The target is a host attachment protein from bacteria, and the chain shown may be one domain of it.

Target sequence: MKKEVGLWIDHRKAVIVTIENEVEEIQEIKSNMEKRVRYSSGSRSNSINSSQGSTAEDMRDRKFDNQLGQFYKEIISLIRDADSIWIFGPGEAKGEILNSLKNENLAGLVVGVETVDKMTDRQISAKIRDHYLS

The binder is a nanobody, a single antibody domain that reaches its target mainly through three loops, CDR1 to CDR3. Residues are numbered sequentially along each chain as shown.

Starting nanobody: QVQLQESGGGLVQAGGSLRLSCTYSGQISSIAAMGWFRQAPGKERETVATILLEVGFTQYADAVKGRFTISRDNAKDTVYLEMNSLKPEDTAVYYCASKGKKNTTPEFDNWGQGTQVTVSS

In silico complex, binder last:
């Protein structure tokens, strides 16, 4: 029995469509990227090194990377038992989660990657069904 | 349909280097992945290296990590396997293969004729 996964992903959300025994299940995972910490110019003078823009950007970059890492870990925990994984998405997230899968020795499950425009959840489900059930 | 043509095989001494080439033609926009595989006499065919063309993501068999490099040249529609620090156990027929975008399995679905690599001690 094959468990086939289609994963649509960008930096804001992932849509996971799982097909097992011709039964489809759909999950959506949202990332915490909607609320970015903003560095306010001139208003952060009360912190150690608070006036250094590059230091503040370094801290935001590390926080951003940690949030994406947790997002990818959550997705991987849901798909790690798949027999095959197709990855779709409009931007950089599809390559980034491939690297996360490689670090967990799961990249061999990925059967393909495709760049697509932003899609509705219904469009994503239809595309994944067409790939696996056609 | 996709056509694959391998070249670059031959005889080389242990510790030497060799570069294999695979030129692909036809419906090349339908290709999701390219790979190099090898088969020694009396053994099953095994994966050597793969590349996902959309993002350039590469994977290698443990036996060749650090010694072999898969790469591609989009302008020439060619995938390469650079083989360094060759060992007698690398002796095999090397095959280029492609996997179509509609292929939902891990298996590659289109194969070249193969090129012999022989590594002498």
């Amino acid at each position: 029995m094959k468990k086939e996964v289609g994963l649509w992903i960008d930096h804001r959300k992932a849509v996971i469509v799982t097909i097992e025994n011709e039964v489809e299940e759909i999950q959506e995972i949202k990332s915490n990227m909607e609320k970015r910490v903003r560095y306010s110019s001139g208003s952060r003078s009360n912190s150690i090194n608070s006036s250094q823009g590059s230091t503040a950007e370094d801290m935001r970059d590390r926080k951003f990377d940690n949030q994406l890492g947790q997002f990818y870990k959550e997705i991987i925990s849901l798909i790690r038992d798949a027999d095959s994984i197709w990855i779709f998405g409009p931007g950089e997230a599809k390559g980034e989660i491939l690297n996360s899968l490689k670090n967990e020795n799961l990249a061999g499950l990925v059967v393909g990657v495709e760049t697509v425009d932003k899609m509705t959840d219904r469009q994503i489900s239809a595309k994944i069904r067409d790939h696996y059930l056609s | 349909q996709v056509q694959l043509q391998e070249s670059g095989g031959g005889l080389v001494q242990a510790g030497g280097s060799l570069r294999l080439s695979c030129t692909y033609s036809g419906q090349i926009s339908s290709i999701a992945a390219m790979g190099w595989f090898r088969q020694a006499p009396g053994k099953e065919r095994e994966t050597v290296a793969t590349i996902l063309l959309e993002v350039g993501f590469t994977q290698y068999a443990d036996a060749v990590k650090g010694r072999f490099t898969i790469s591609r040249d989009n302008a020439k529609d060619t995938v390469y396997l650079e083989m360094n620090s060759l060992k007698p156990e690398d002796t095999a027929v090397y095959y280029c293969a492609s996997k179509g975008k509609k292929n939902t399995t891990p298996e590659f679905d289109n194969w070249g004729q193969g090129t012999q690599v022989t590594v002498s001690s």

The site on the target combines helix residues (Lys94, Leu98, Asn99, Lys102, Ala107, Gly108, Leu109, His131 and Tyr132), strand residues (Glu4, Ser84, Trp86 and Gly112 to Thr115) and loop residues (Lys2, Asp83, Val110 and Val111). It is a largely greasy surface with charged and polar groups around it. In the starting model, CDR2 of the binder covers the helix around target Leu98 and reaches the strand at Val113 to Thr115, while CDR3 lies near Val111 and the His131–Tyr132 pair. All structures and outcomes here are computed, not measured, and whether any of these designs really binds is unknown.

The first step puts isoleucine in place of Thr105 in the binder's CDR3, where the threonine makes only slight contact with target Lys2 and Val111. The variant underperforms the starting design in silico, so Thr105 stays. The model gives no reliable placement for the isoleucine; a plausible reason is that a bulkier, wholly greasy side chain suits this spot beside a lysine less well.

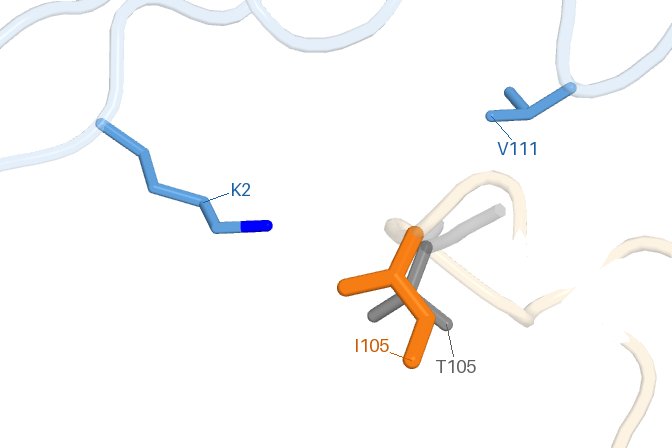
Isoleucine (orange) in place of the binder's Thr105 (gray), with target residues Lys2 and Val111 in blue. The close-ups each come from a single predicted structure, whose polar contacts are dashed; the text follows the consensus of the predictions, so the two can differ.

The next step turns to CDR2, with aspartate in place of Thr58, a binder residue that lightly touches target Lys102. The replacement is predicted to weaken binding, and the best design so far is still the starting one. Opposite charges should attract here, so simple charge does not explain the result, and the variant has no dependable pose to examine.

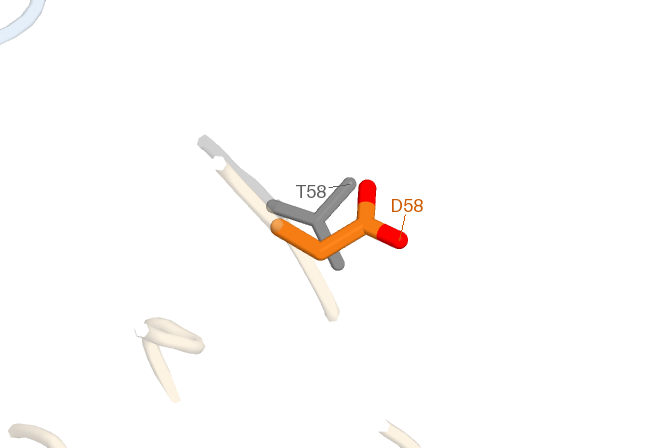
Aspartate in place of the binder's Thr58, with no target residue close enough to be drawn.

Two CDR2 replacements come together in the following step: valine in place of Leu52, which sits against target Leu98, and isoleucine in place of Thr58, with its slight contact to Lys102. The pair comes out behind in the prediction and is not kept. Valine is smaller than leucine and may cover Leu98 less fully, but no trustworthy pose supports this, and the two effects cannot be separated.

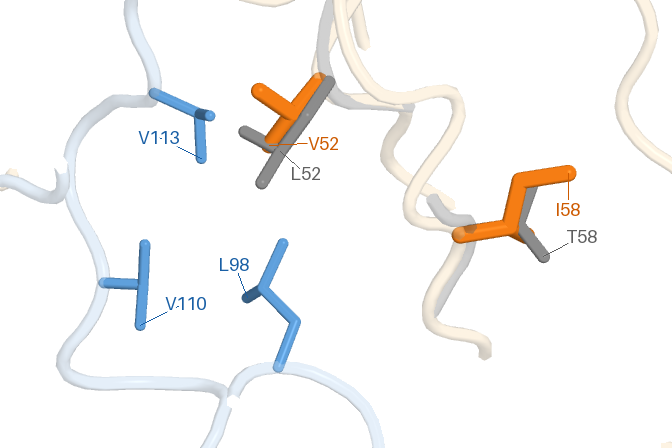
Valine in place of Leu52 and isoleucine in place of Thr58, laid onto the earlier design's pose, with target residues Leu98, Val110 and Val113.

Next, alanine stands in place of Phe57, the CDR2 residue whose ring rests against target Leu98, Asn99, Lys102 and Ala107. This is predicted to be harmful, and Phe57 remains. The placement of the variant is uncertain, but alanine lacks most of the greasy surface that phenylalanine offers this patch, which probably accounts for the loss.

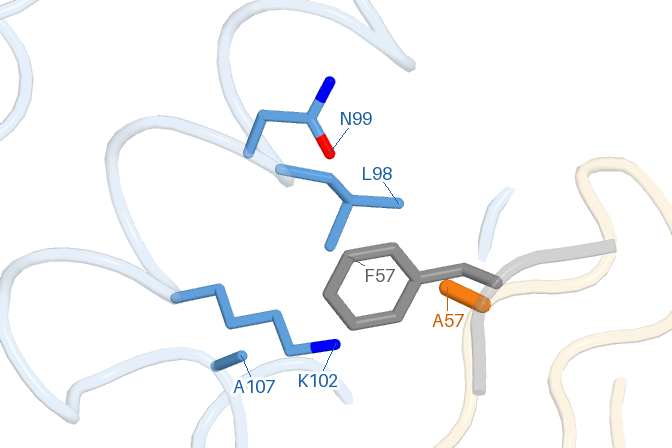
Alanine in place of the binder's Phe57, with target residues Leu98, Asn99, Lys102 and Ala107.

In CDR3, arginine then takes the place of Asn103, which has no lasting contact with the target in the model. The variant is predicted to destabilize the complex and is set aside. With no firm pose to inspect, the likeliest reason is that a long, charged side chain is hard to accommodate at this position.

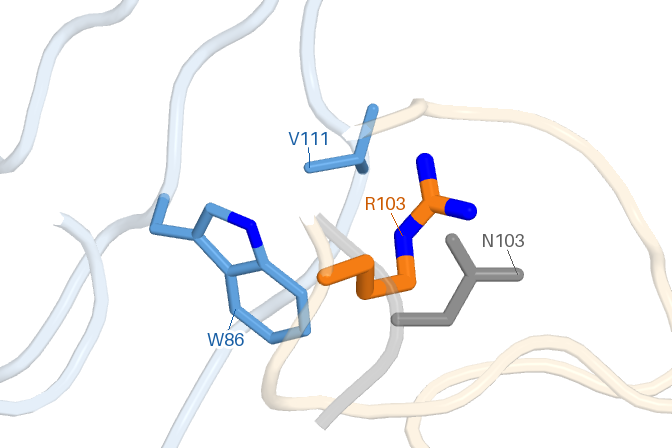
Arginine in place of the binder's Asn103, with target residues Trp86 and Val111.

The step after that places tyrosine at Glu54. This CDR2 glutamate lies against target Val113 and Glu114 and hydrogen-bonds to Thr115, including its backbone. Tyrosine underperforms in silico, and Glu54 is retained. The new side chain cannot be placed with confidence; it is bulkier and lacks the negative charge, so it may be unable to replace the glutamate's hydrogen bonds.

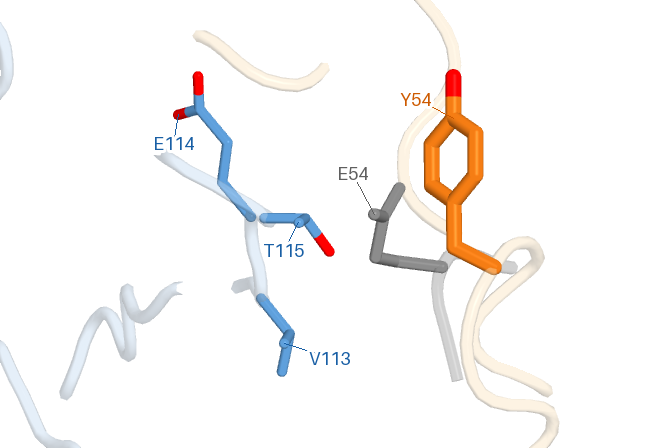
Tyrosine in place of the binder's Glu54, laid onto the earlier design's pose, with target residues Val113, Glu114 and Thr115.

Position 103 is then revisited, with serine in place of Asn103, still without a steady partner on the target. This variant is predicted to strengthen binding by a wide margin and becomes the best design so far. The backbone of Ser103 now hydrogen-bonds to target His131, while the binder's Lys99 bonds to the backbone of Val110 and Pro106 gains contact with Leu109. Serine's small size may let the loop settle closer to the target.

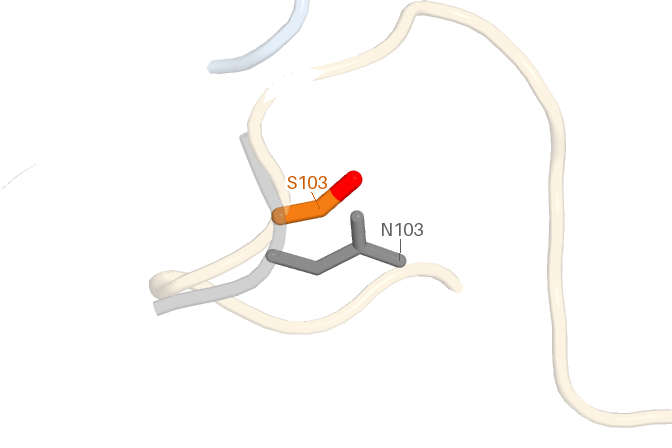
Serine in place of the binder's Asn103, with no target residue close enough to be drawn.

Working from that design, the next step makes two CDR3 replacements: arginine in place of Lys99, which hydrogen-bonds to the backbone of target Val110 and lies against Val111, and glycine in place of Lys101, which only grazes His131. The pair outperforms the best design so far in silico and is carried forward. Arg99 bonds to the backbone of Val111 and still covers its side chain; Gly101 lightly meets Trp86 and His131, and the binder's Thr104 loses His131. Arginine keeps the positive charge and adds hydrogen-bonding capacity, which may help, but the pair was tested only as a pair.

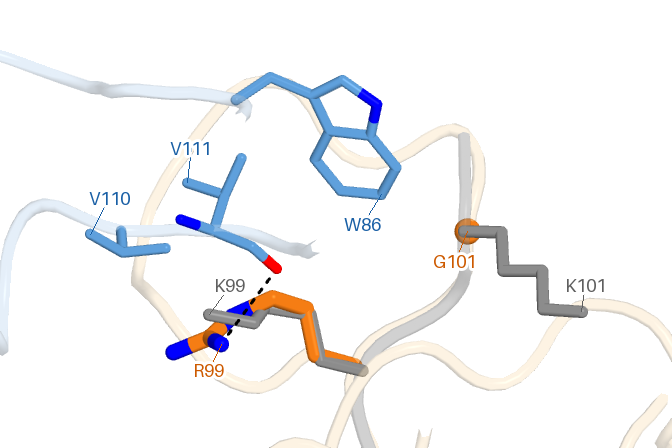
Arginine in place of Lys99 and glycine in place of Lys101, with target residues Trp86, Val110 and Val111.

Isoleucine now stands in place of Pro106, a CDR3 residue resting on target Leu109 and Val111. The replacement is predicted to be helpful, and the design carrying it becomes the new reference. Ile106 keeps Leu109 but gives up Val111, so contacts alone do not explain the gain; a larger greasy side chain against Leu109 is one possible reason.

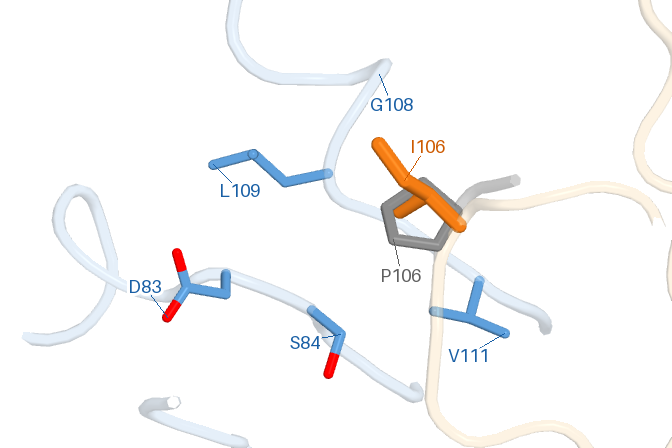
Isoleucine in place of the binder's Pro106, with target residues Asp83, Ser84, Gly108, Leu109 and Val111.

Thr105 returns in the next step, with valine in its place. In the current model the threonine has light contacts with target Lys2, Ser84 and Val111. Valine is predicted to weaken binding greatly, so the threonine stays. Valine is close to threonine in size but lacks its hydroxyl, which suggests that polarity matters here, though the variant's pose is too uncertain to show how.

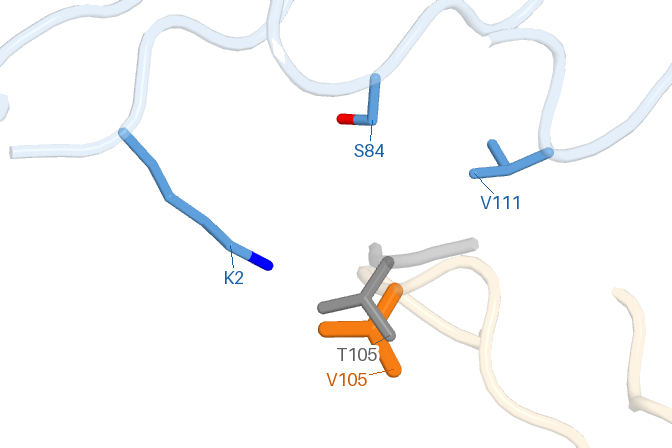
Valine in place of the binder's Thr105, with target residues Lys2, Ser84 and Val111.

One residue earlier, aspartate takes the place of Thr104, which hydrogen-bonds to target Lys2, bonds through its backbone to Ser84 and lies against Tyr132. The variant falls far behind in the prediction and is dropped. A negative charge might be expected to suit Lys2, so charge attraction does not account for the loss, and without a dependable pose the cause stays open.

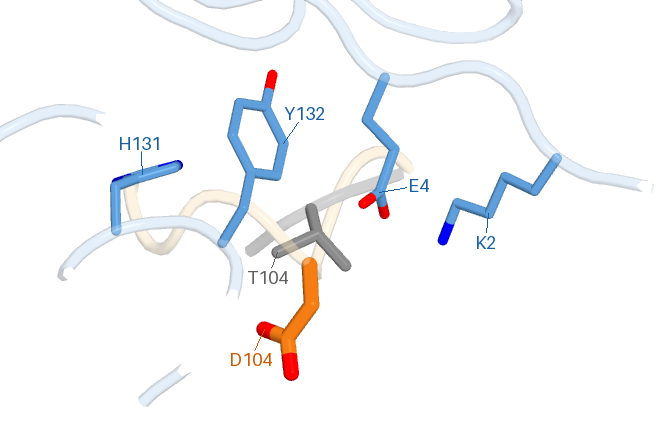
Aspartate in place of the binder's Thr104, laid onto the earlier design's pose, with target residues Lys2, Glu4, His131 and Tyr132.

Back in CDR2, methionine replaces Phe57, whose ring now covers target Leu98, Lys102 and Ala107. The change is predicted to be harmful, and phenylalanine is kept. Met57 reaches Leu98, Asn99 and Lys102 but leaves Ala107; the binder's Val55 gains Leu98, while Glu54 loses Glu114. Methionine is greasy but not aromatic, and it may fill this patch less well than a ring.

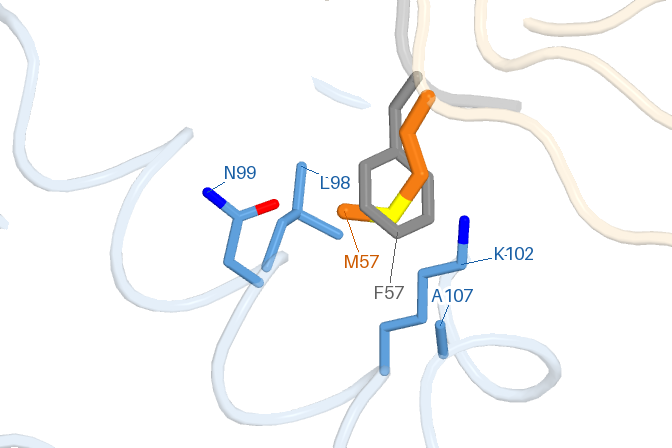
Methionine in place of the binder's Phe57, with target residues Leu98, Asn99, Lys102 and Ala107.

Alanine in place of Leu52 follows, at a CDR2 position that touches target Leu98 and Val110. This is predicted to destabilize the complex strongly, and Leu52 remains. No reliable pose emerges, but the smaller side chain probably leaves part of this greasy surface uncovered.

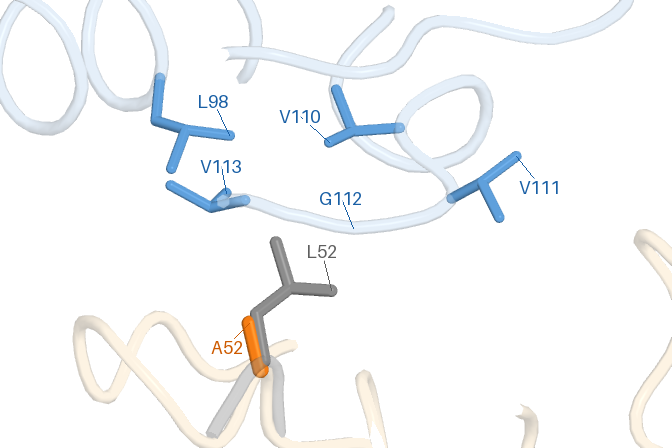
Alanine in place of the binder's Leu52, laid onto the earlier design's pose, with target residues Leu98, Val110, Val111, Gly112 and Val113.

A further step changes two CDR3 residues at once: lysine in place of Arg99, which bonds to the backbone of target Val111 and covers its side chain, and proline in place of Ile106, which rests on Leu109. The pair is far behind the best design so far in silico and is rejected. Lys99 bonds to the backbone of Val110 and still touches Val111, and Pro106 meets both Leu109 and Val111. Elsewhere, the binder's Ala32 loses Trp86 and Leu52 loses Val110. Those distant losses may contribute, but the drop cannot be divided between the two replacements.

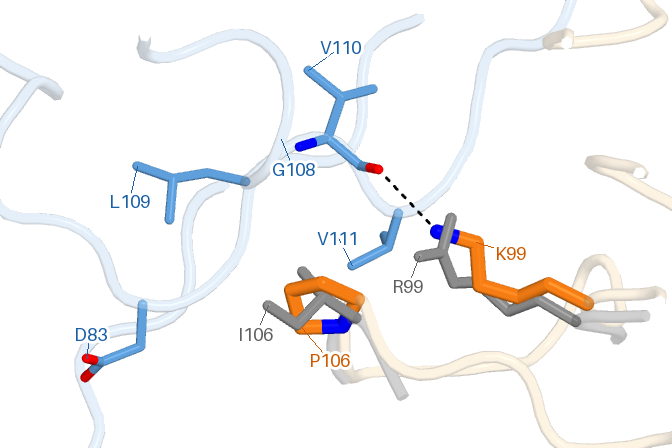
Lysine in place of Arg99 and proline in place of Ile106, with target residues Asp83, Gly108, Leu109, Val110 and Val111.

Finally, tyrosine is placed at Phe57, which lies against target Leu98, Lys102 and Ala107. The variant is predicted to be much worse, and Phe57 stays. Tyr57 touches the same three residues, so the contacts do not explain the result; the added hydroxyl may be poorly suited to a mostly greasy patch.

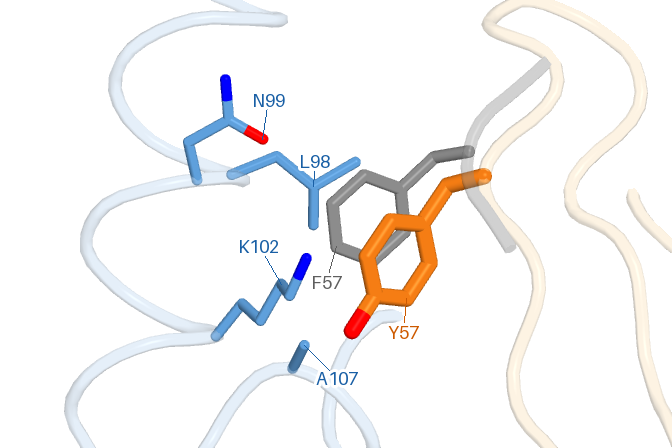
Tyrosine in place of the binder's Phe57, with target residues Leu98, Asn99, Lys102 and Ala107.

The overall best is therefore the design with Arg99, Gly101, Ser103 and Ile106, which is predicted to be far better than the starting nanobody and has a confidently modelled interface.

Final nanobody: QVQLQESGGGLVQAGGSLRLSCTYSGQISSIAAMGWFRQAPGKERETVATILLEVGFTQYADAVKGRFTISRDNAKDTVYLEMNSLKPEDTAVYYCASRGGKSTTIEFDNWGQGTQVTVSS

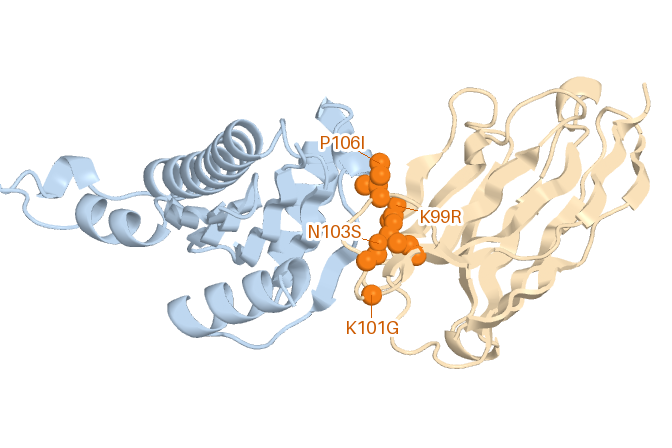
The whole final complex, with the target in pale blue, the binder in pale orange and the side chains that differ from the start as orange spheres.

For this target, the predictions favor a greasy CDR2 anchored by Leu52 on target Leu98 and Val110, and by Phe57 on Leu98, Lys102 and Ala107. Position 57 appears to need an aromatic ring without a hydroxyl, since alanine, methionine and tyrosine all fall behind; at position 52, alanine does too, as does valine, though valine was tested only alongside a change at Thr58. Glu54 supplies hydrogen bonds to Thr115 that tyrosine does not appear to replace. Thr58, whose backbone bonds to Lys102 in the final model, is best left alone on present evidence.

In CDR3, position 103 favors a small serine over asparagine or a long, charged arginine, with the backbone there bonding to Trp86 and His131. Thr104 and Thr105 are best kept as threonine: aspartate fails at the first, and greasy isoleucine and valine at the second. Isoleucine at 106, against Leu109, is favored over proline. Arginine at 99, bonding to the backbone of Val111, looks favorable, but it was gained together with Gly101 and lost together with Ile106, so its own share remains unsettled. The main things to avoid are trimming the greasy CDR2 contacts, adding bulk at 103 and removing the polar groups at 54 and 105.